Researcher: The target is DNA-directed RNA polymerase subunit G from a Candidatus Helarchaeota archaeon.

Target sequence: MLELTGTIDKIEKSNISNVDLISMTTKDNQSKLTLELVKDINPFKEAAPIKIIFDTNPAKGDTQKLILNGYIYSIDKSDDLNKILISIGGLQLKIETPNEYDDFKTKKDLNIQFF

Starting minibinder: SFSYDFFIQLLILLKKSKEDAIKFLKHQLDLYEELKEKNPDDYEYFLKDISYEDVEEAIKIIESQ

A model of the two together, with the target as the first chain:
């Protein structure tokens, strides 16, 4: 289980007009997340705080704003930045972070909860 | 699962715009092409749920309407 906290930086149109592109920065300003999300199910607002939980187990409780099913298909490691690509039924969650997370490996299904 | 989120998103987009649904499906084909080369095991994982040919056929059906 991995927990990240941060802020919604920006919500803009993707190249698919009914899909939002949501930019987020973690509290420590070290990591950036970019989420593609169908507009009709997007609960987020710019400048709002967020908490994100990545888990291999199903979500528990009912306080989540959004629950997604992701599959990690790429991890590109450079000298000082890891780029992690997660498919959410064909749309993408990208994570750019200097951190190494033991829970992130390719060929891994994730339950992704947003609060 | 991948197929659950894929179909839900496809249905929502198709209800709003055929163009957006086709773009979504074409992006999936682009991902398959990338995975064939870079990550063949991940490619095989996706094919078990939704094959390349399934996506191509969906595009043809939507374009014909």
């Amino acid at each position: 289980m991995l927990e990240l906290t941060g802020t919604i930086d920006k919500i803009e149109k993707s190249n698919i007009s009914n899909v939002d592109l949501i930019s987020m920065t973690t509290k420590d300003n070290q990591s950036k997340l970019t989420l593609e999300l169908v507009k009709d199910i997007n609960p987020f607002k710019e400048a709002a705080p967020i908490k994100i939980i990545f888990d291999t187990n199903p979500a528990k409780g009912d306080t989540q704003k959004l629950i997604l099913n992701g599959y990690i298909y790429s991890i590109d490691k450079s000298d000082d930045l890891n780029k992690i690509l997660i498919s959410i039924g064909g749309l993408q969650l990208k994570i750019e972070t200097p951190n190494e997370y033991d829970d992130f490996k390719t060929k891994k299904d994730l339950n992704i909860q947003f609060f | 699962s991948f197929s659950y989120d894929f179909f839900i998103q496809l249905l929502i987009l198709l209800k709003k715009s055929k163009e957006d649904a086709i773009k979504f499906l074409k992006h999936q084909l682009d991902l398959y092409e990338e995975l064939k080369e870079k990550n063949p095991d991940d490619y095989e994982y996706f094919l078990k749920d939704i094959s390349y040919e399934d996506v191509e056929e969906a595009i043809k059906i939507i374009e014909s309407q």

Modeller: Every structure and binding change here is a computed prediction, not an observation.

Researcher: The first round mutates the binder's Leu13 to Gln. This helix 1 leucine rests against the target's Asn18, Val19 and Val38. Is the variant a weaker or stronger partner?

Modeller: Far weaker, by prediction, so the starting design remains the incumbent. The variant cannot be placed on the target with any confidence. A polar amide probably makes a poor neighbour for those valines.

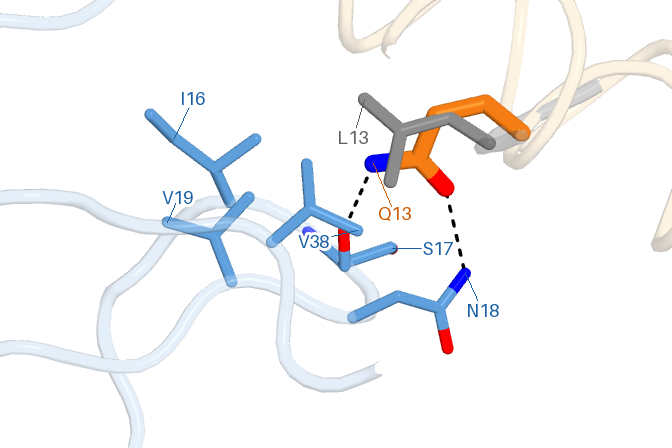
Leu13 to Gln beside target Asn18, Val19 and Val38, with the old side chain gray, the new one orange and target residues blue. Each close-up shows one of several predicted models, with close polar atoms joined by dashes; the discussion ignores those that don't recur across predictions.

Researcher: Next is Phe24 to Val, in helix 2, where the ring lies over the target's Gly90 and Leu91. Harmful or helpful?

Modeller: Helpful, the prediction says, and this becomes the incumbent. Valine keeps both contacts. The binder's Phe6 gains target Ile88 and Gly90, while its Gln9 loses hydrogen bonds to that stretch of backbone. A smaller side chain may let helix 1 settle differently.

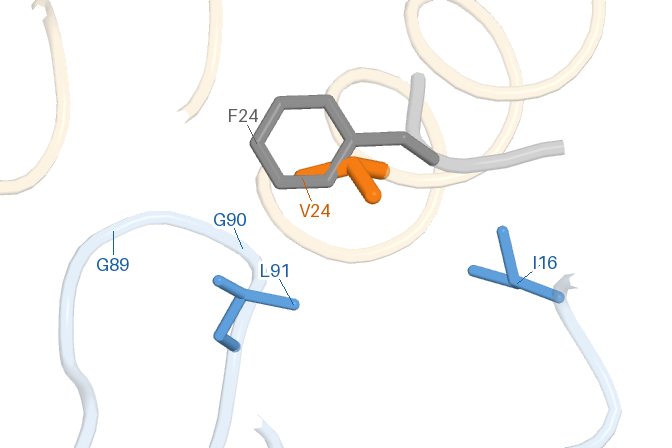
Phe24 to Val, with target Gly90 and Leu91.

Researcher: Now Gln9 to Ile, Val24 back to Phe, and His27 to Met. On the target, Gln9 touches Val38 and Ile41 and hydrogen-bonds to Val38's backbone, Val24 meets Gly90 and Leu91, and His27 meets Ile16 and Gly90. Is binding diminished?

Modeller: No, it is predicted to be enhanced, and all three carry forward. The binder shifts, with Ile9 against target Val38, Gly89 and Leu91, Phe24 over Gly90 and Leu91, and Met27 on Leu91. More hydrocarbon around that leucine plausibly helps, though no single mutation can take the credit.

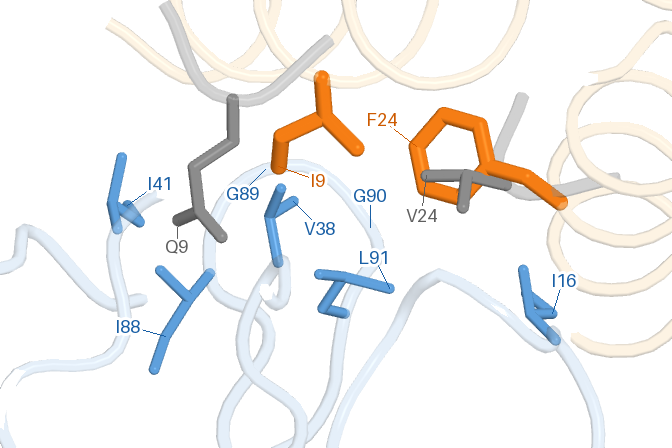
Gln9 to Ile and Val24 to Phe, with target Val38, Gly89, Gly90 and Leu91.

Researcher: How does binding shift, if at all, with Phe46 to Val? This loop residue contacts the target's Tyr71, Tyr73 and Ser87.

Modeller: Downward, in the model, so the incumbent stays. Valine makes no lasting contact with the target. It is probably too short to reach the tyrosines as the ring did.

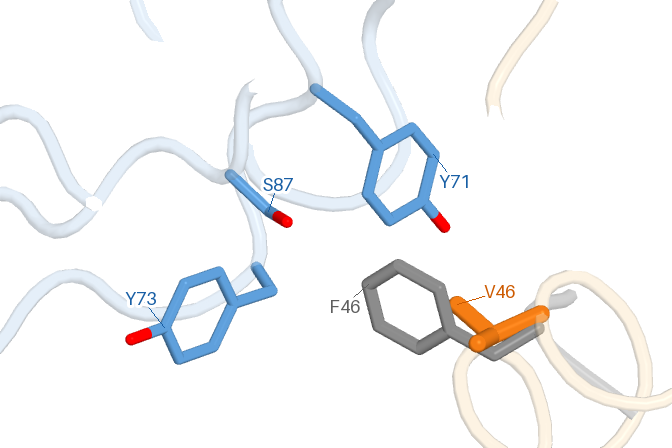
Phe46 to Val, with target Tyr71, Tyr73 and Ser87.

Researcher: Its neighbour Tyr45 leans on target Tyr71 and hydrogen-bonds to Asp109. Does Tyr45 to Leu make a weaker or stronger partner?

Modeller: A weaker one is expected, and it is dropped. Leucine holds neither contact, and the binder's Asp41, Asp42 and Phe46 each lose some hold too. Hydrophobicity alone seems insufficient to anchor this loop.

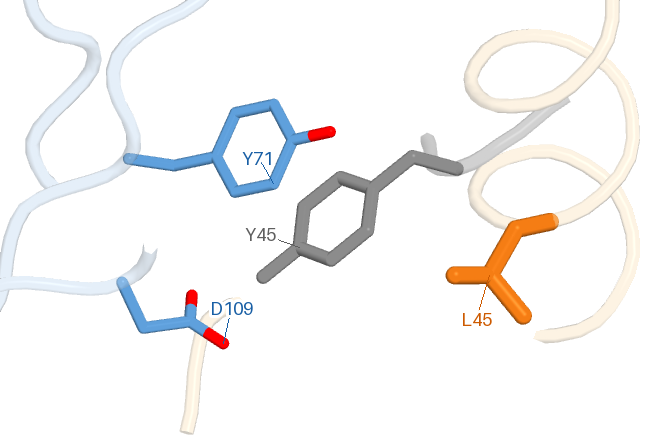
Tyr45 to Leu, with target Tyr71 and Asp109.

Researcher: Then Asp20 to Gln, Met27 to Ala and Tyr45 to Met. Asp20, in helix 2, touches target Ile16 and Ser17 and hydrogen-bonds to the side chains and backbone of Ser17 and Asn18. Met27 meets Leu91, and Tyr45 holds Tyr71 and Asp109. Harmful or helpful?

Modeller: Very harmful, as predicted, and none is kept. Gln20 still hydrogen-bonds to target Asn18 but loses the backbone bonds, while Ala27 and Met45 fall out of contact. Several sites suffer together, so the blame cannot be divided.

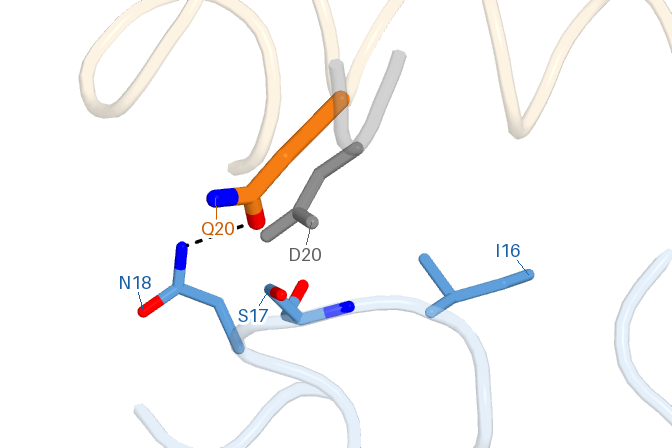
Asp20 to Gln, with target Ile16, Ser17 and Asn18.

Researcher: What about Leu13 to Ser, Asp20 to Val and Lys23 to Ala? On the target, Leu13 now contacts Ile16, Asn18 and Val19, Asp20 grips Ser17 and Asn18, and Lys23 touches Ile16 and bonds to Asn15's backbone. Is binding diminished?

Modeller: Yes, the computed loss is large, and the incumbent stands. Ser13 only grazes target Asn18, Val20 touches it without hydrogen bonding, and Ala23 keeps just Ile16. Together they likely strip both polar and hydrophobic support from this target loop.

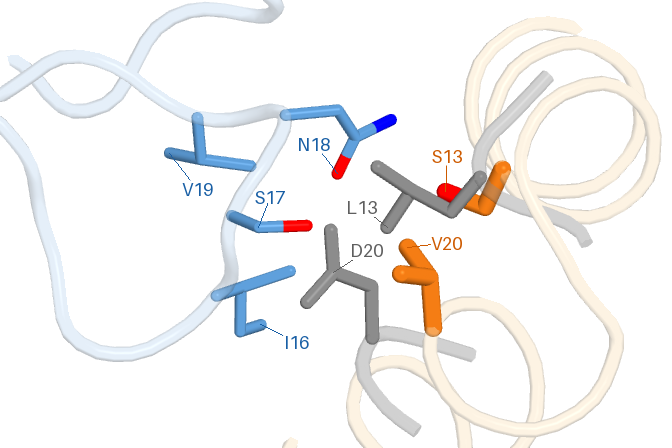
Asp20 to Val and Leu13 to Ser, with target Ile16, Ser17, Asn18 and Val19.

Researcher: Which way does binding shift with Phe24 to Leu, Asn39 to Asp and Asp42 to Glu? Phe24 covers target Gly90 and Leu91. In the binder's loop, Asn39 brushes target Tyr73, while Asp42 touches both tyrosines and hydrogen-bonds to Tyr71.

Modeller: Sharply downward, by prediction, so the set is discarded. Leu24 trades target Gly90 for Ile16, Asp39 makes no stable contact, and Glu42 leaves the tyrosines for a salt bridge with Lys107. That bridge apparently cannot offset the losses, whichever matters most.

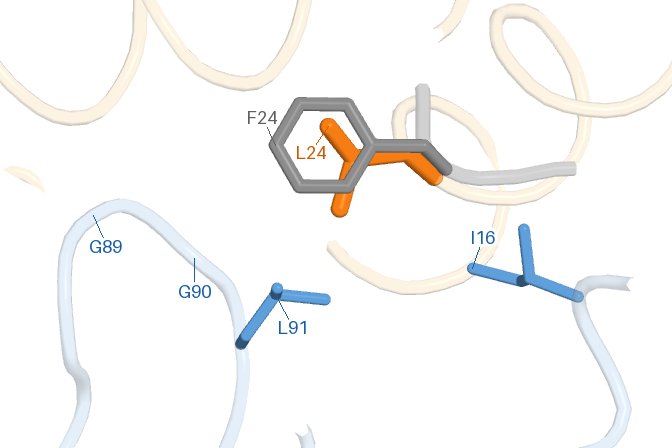
Phe24 to Leu, with target Ile16, Gly90 and Leu91.

Researcher: Take Tyr45 to Ser, again replacing the residue that holds target Tyr71 and Asp109. Weaker or stronger?

Modeller: Weaker, the model suggests, and it isn't retained. Serine has a hydroxyl but keeps neither contact, presumably because it lacks the reach.

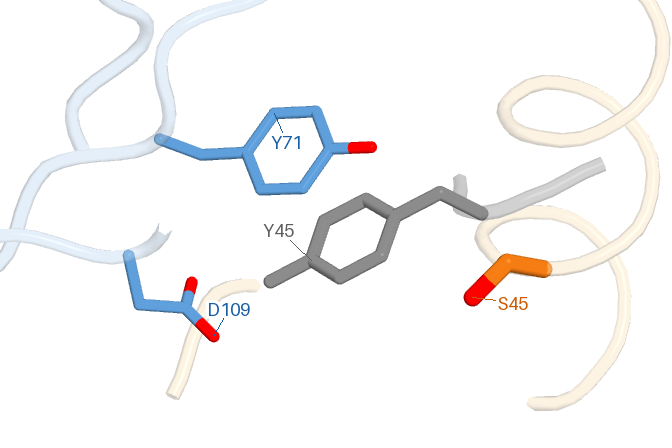
Tyr45 to Ser, with target Tyr71 and Asp109.

Researcher: Phe24 to Tyr adds a hydroxyl to the ring over target Gly90 and Leu91. Is that harmful or helpful?

Modeller: Harmful, according to the prediction, so phenylalanine stays. Tyrosine keeps target Leu91 and hydrogen-bonds to Gly89's backbone, but loses Gly90, and the binder's Phe6 loses Gly89. The hydroxyl may disturb close nonpolar packing more than its bond is worth.

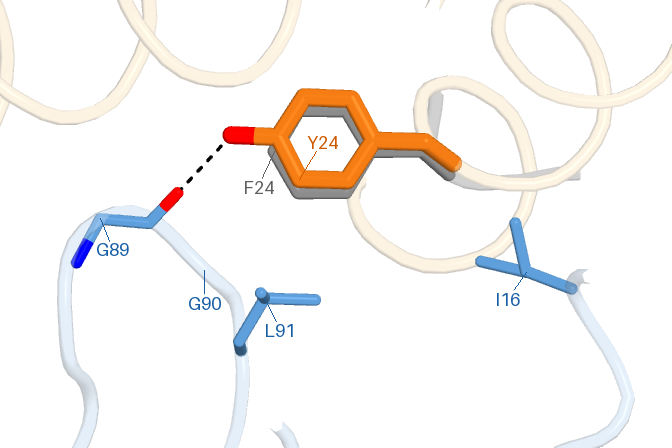
Phe24 to Tyr, with target Gly89, Gly90 and Leu91.

Researcher: Is binding diminished by Asp20 to Asn alone? The aspartate engages target Ile16 and both the side chains and backbone of Ser17 and Asn18.

Modeller: Yes, it is expected to fall, and Asp20 remains. Asparagine keeps Ile16 and the side-chain hydrogen bonds but loses those to the target's backbone. A carboxylate accepts hydrogen bonds at both oxygens, which probably suits this loop better than an amide of similar size.

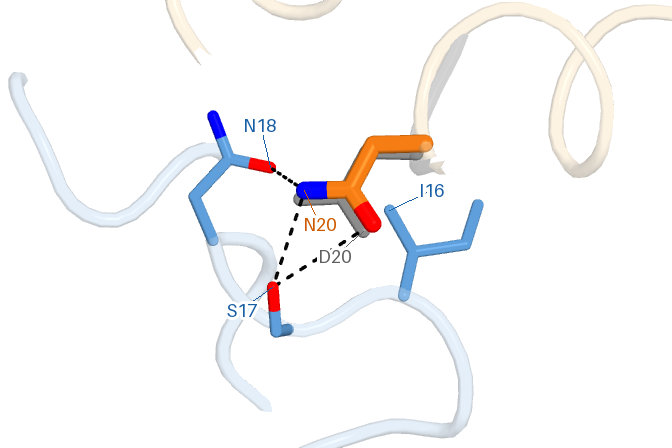
Asp20 to Asn, with target Ile16, Ser17 and Asn18.

Researcher: Next come Leu31 to Arg and Gln65 to Leu. Leu31, in helix 2, rests on target Tyr73, and Gln65, at the binder's end, has no regular contact. How does binding shift?

Modeller: Upward, in the prediction, making this the incumbent. Arg31 forms a salt bridge with target Glu36 and lies against Gln92, and the binder's Gln28 gains a hydrogen bond to Gly90's backbone. Leu65 stays clear of the target. The charge pairing is the likelier cause, but the mutations aren't tested separately.

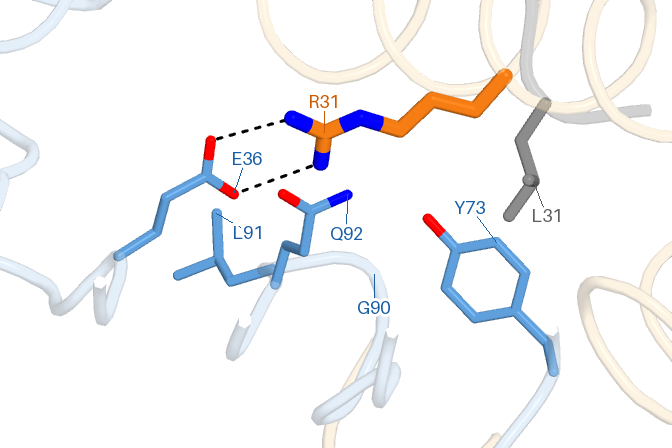
Leu31 to Arg, with target Glu36, Tyr73 and Gln92.

Researcher: Does Phe6 to Arg give a weaker or stronger partner? That helix 1 ring sits against target Gly89.

Modeller: Weaker, as modelled, so it is set aside. Arginine still meets Gly89, but the binder's Phe2 loses it. Glycine leaves the backbone exposed, and a flat ring may cover that better than a flexible, charged chain.

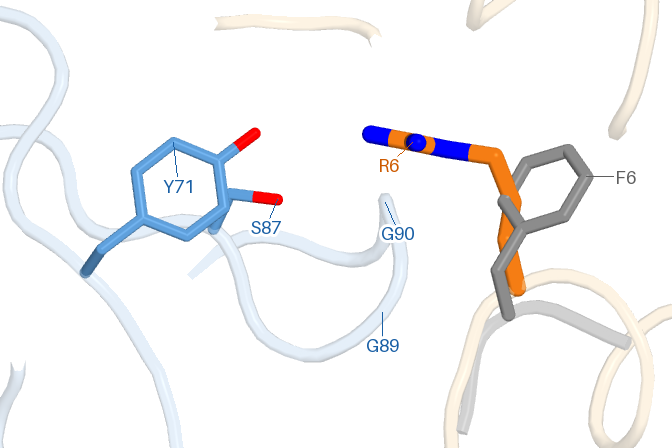
Phe6 to Arg, with target Gly89 and Gly90.

Researcher: Consider Phe2 to His with Phe24 to Arg. Phe2, in helix 1, contacts target Tyr71, Ser87 and Gly89, while Phe24 covers Gly90 and Leu91. Harmful or helpful?

Modeller: The prediction is severely harmful, and neither is kept. His2 touches target Gly70 and Tyr71 and hydrogen-bonds to Asp109. Arg24 keeps the old contacts, adds Ile16, and bonds to the backbone of Gly89 and Gly90. Burying polar groups may cost more than these bonds repay, though neither mutation is isolated.

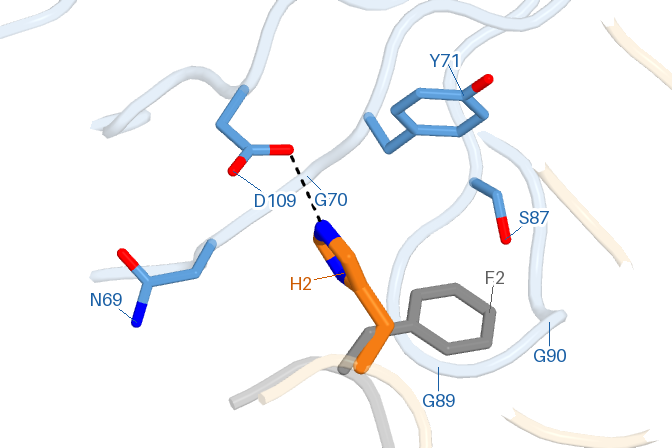
Phe2 to His, with target Gly70, Tyr71, Gly89 and Asp109.

Researcher: Is binding diminished with Asp20 to Glu and Phe24 to Leu? Asp20 holds target Ile16, Ser17 and Asn18, and Phe24 holds Gly90 and Leu91.

Modeller: Yes, greatly in the model, and the incumbent is unchanged. Glu20 still hydrogen-bonds to target Ser17 and Asn18 but loses Ile16 and Ser17's backbone, while Leu24 touches only Ile16. The binder moves, and its Leu13 loses Ile16 and Asn18. Either replacement could be spoiling the fit.

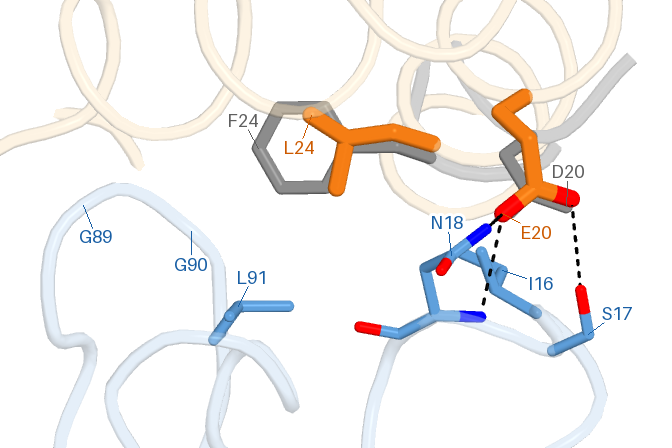
Asp20 to Glu and Phe24 to Leu, with target Ile16, Ser17, Asn18, Gly90 and Leu91.

Researcher: Leu35, in helix 2, only skims target Tyr73. Does Leu35 to Val shift binding?

Modeller: No appreciable shift is predicted, so leucine stays. Valine does settle against Tyr73, but this position seems peripheral enough to accept either.

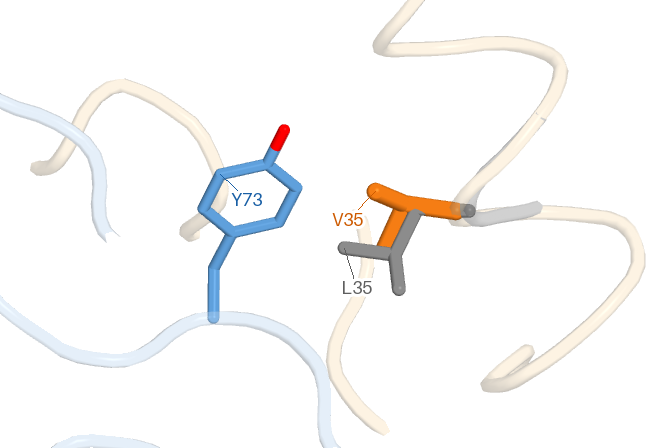
Leu35 to Val, with target Tyr73.

Researcher: Now Phe2 to Asn, Gln28 to Asn and Glu44 to Leu. Phe2 contacts target Tyr71, Ser87 and Gly89, Gln28 touches Gly90 and bonds to its backbone, and the loop residue Glu44 has no consistent partner. Weaker or stronger?

Modeller: Weaker is the expectation, and none carries forward. Asn2 offers just a hydrogen bond to target Gly89's backbone, Asn28 touches Gly90 without bonding, and Leu44 remains unengaged. Losing the ring and shortening the amide could both contribute.

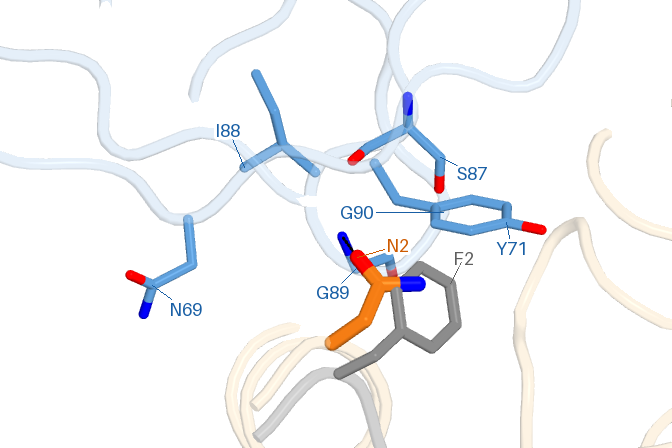
Phe2 to Asn, with target Tyr71, Ser87 and Gly89.

Researcher: Is Ile9 to Trp with Gln28 to Tyr harmful or helpful? Ile9 now sits against target Gly89 and Leu91, and Gln28 hydrogen-bonds to Gly90's backbone.

Modeller: Neither, by prediction, so the incumbent holds. Trp9 adds target Val38, Ile41 and a hydrogen bond to Ile88's backbone. Tyr28 touches Gly90 without the bond, and the binder's Phe2 loses Gly89. Gains and losses may cancel.

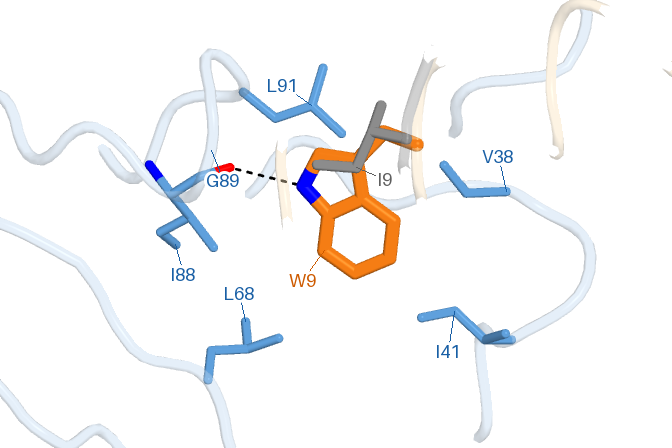
Ile9 to Trp, with target Val38, Ile41, Ile88, Gly89 and Leu91.

Researcher: Is binding diminished by Tyr45 to Asp? In this incumbent, Tyr45 lies against target Tyr71, Tyr73 and Lys107, bonds to Tyr73's backbone, and uses its own backbone to bond to Tyr71.

Modeller: No, it is predicted to be about the same, and tyrosine is retained. Aspartate keeps the backbone bond, adds a hydrogen bond to target Tyr71 and forms a salt bridge with Lys107. These may compensate for the ring in a way leucine and serine could not, although those were tried on an earlier incumbent.

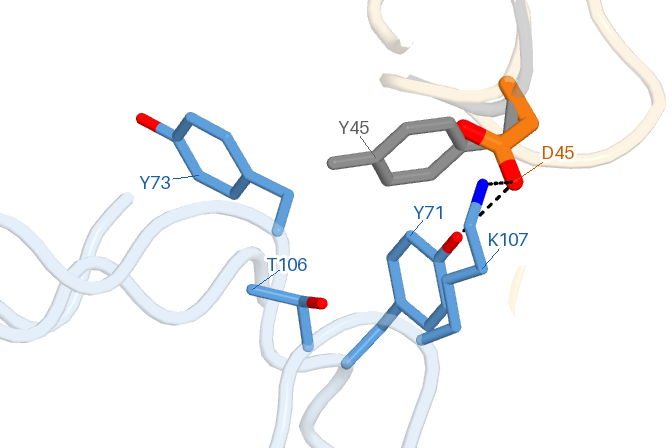
Tyr45 to Asp, with target Tyr71, Tyr73 and Lys107.

Researcher: Which design is best overall?

Modeller: The one combining Gln9 to Ile, His27 to Met, Leu31 to Arg and Gln65 to Leu. It is predicted to bind far better than the start, with a confidently modelled interface.

Final sequence: SFSYDFFIILLILLKKSKEDAIKFLKMQLDRYEELKEKNPDDYEYFLKDISYEDVEEAIKIIESL

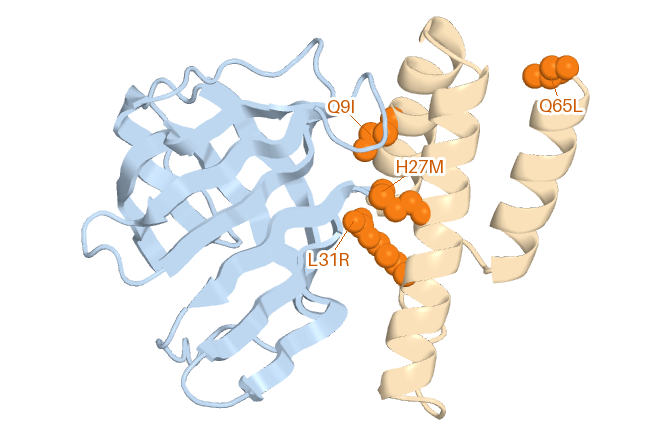
The final complex, with the target pale blue, the binder pale orange and side chains that differ from the start as orange spheres.

Researcher: What does this target want from a binder?

Modeller: The predictions favor nonpolar cover over the target's Gly89, Gly90 and Leu91, supplied by the binder's Phe2, Phe6, Ile9 and Phe24. Valine also served at position 24 in the starting background. Against the target loop from Asn15 to Val19, they favor hydrophobic Leu13 and the short carboxylate of Asp20, with Lys23 and Met27 alongside.

Near the target's Tyr71 and Tyr73, they favor an aromatic ring at binder position 46, and tyrosine or aspartate at 45. Complementary charges line the edges: binder Arg31 with target Glu36, and likewise Lys16 with Asp40, Lys38 with Asp76, Asp42 with Lys107 and Lys48 with Asp109, though none of these pairs is tested alone.

The predictions argue against polar replacements at binder positions 6, 13 and 24, neutralizing Asp20, and shrinking Phe46. An added hydrogen bond is a poor guide to predicted binding when it displaces close packing.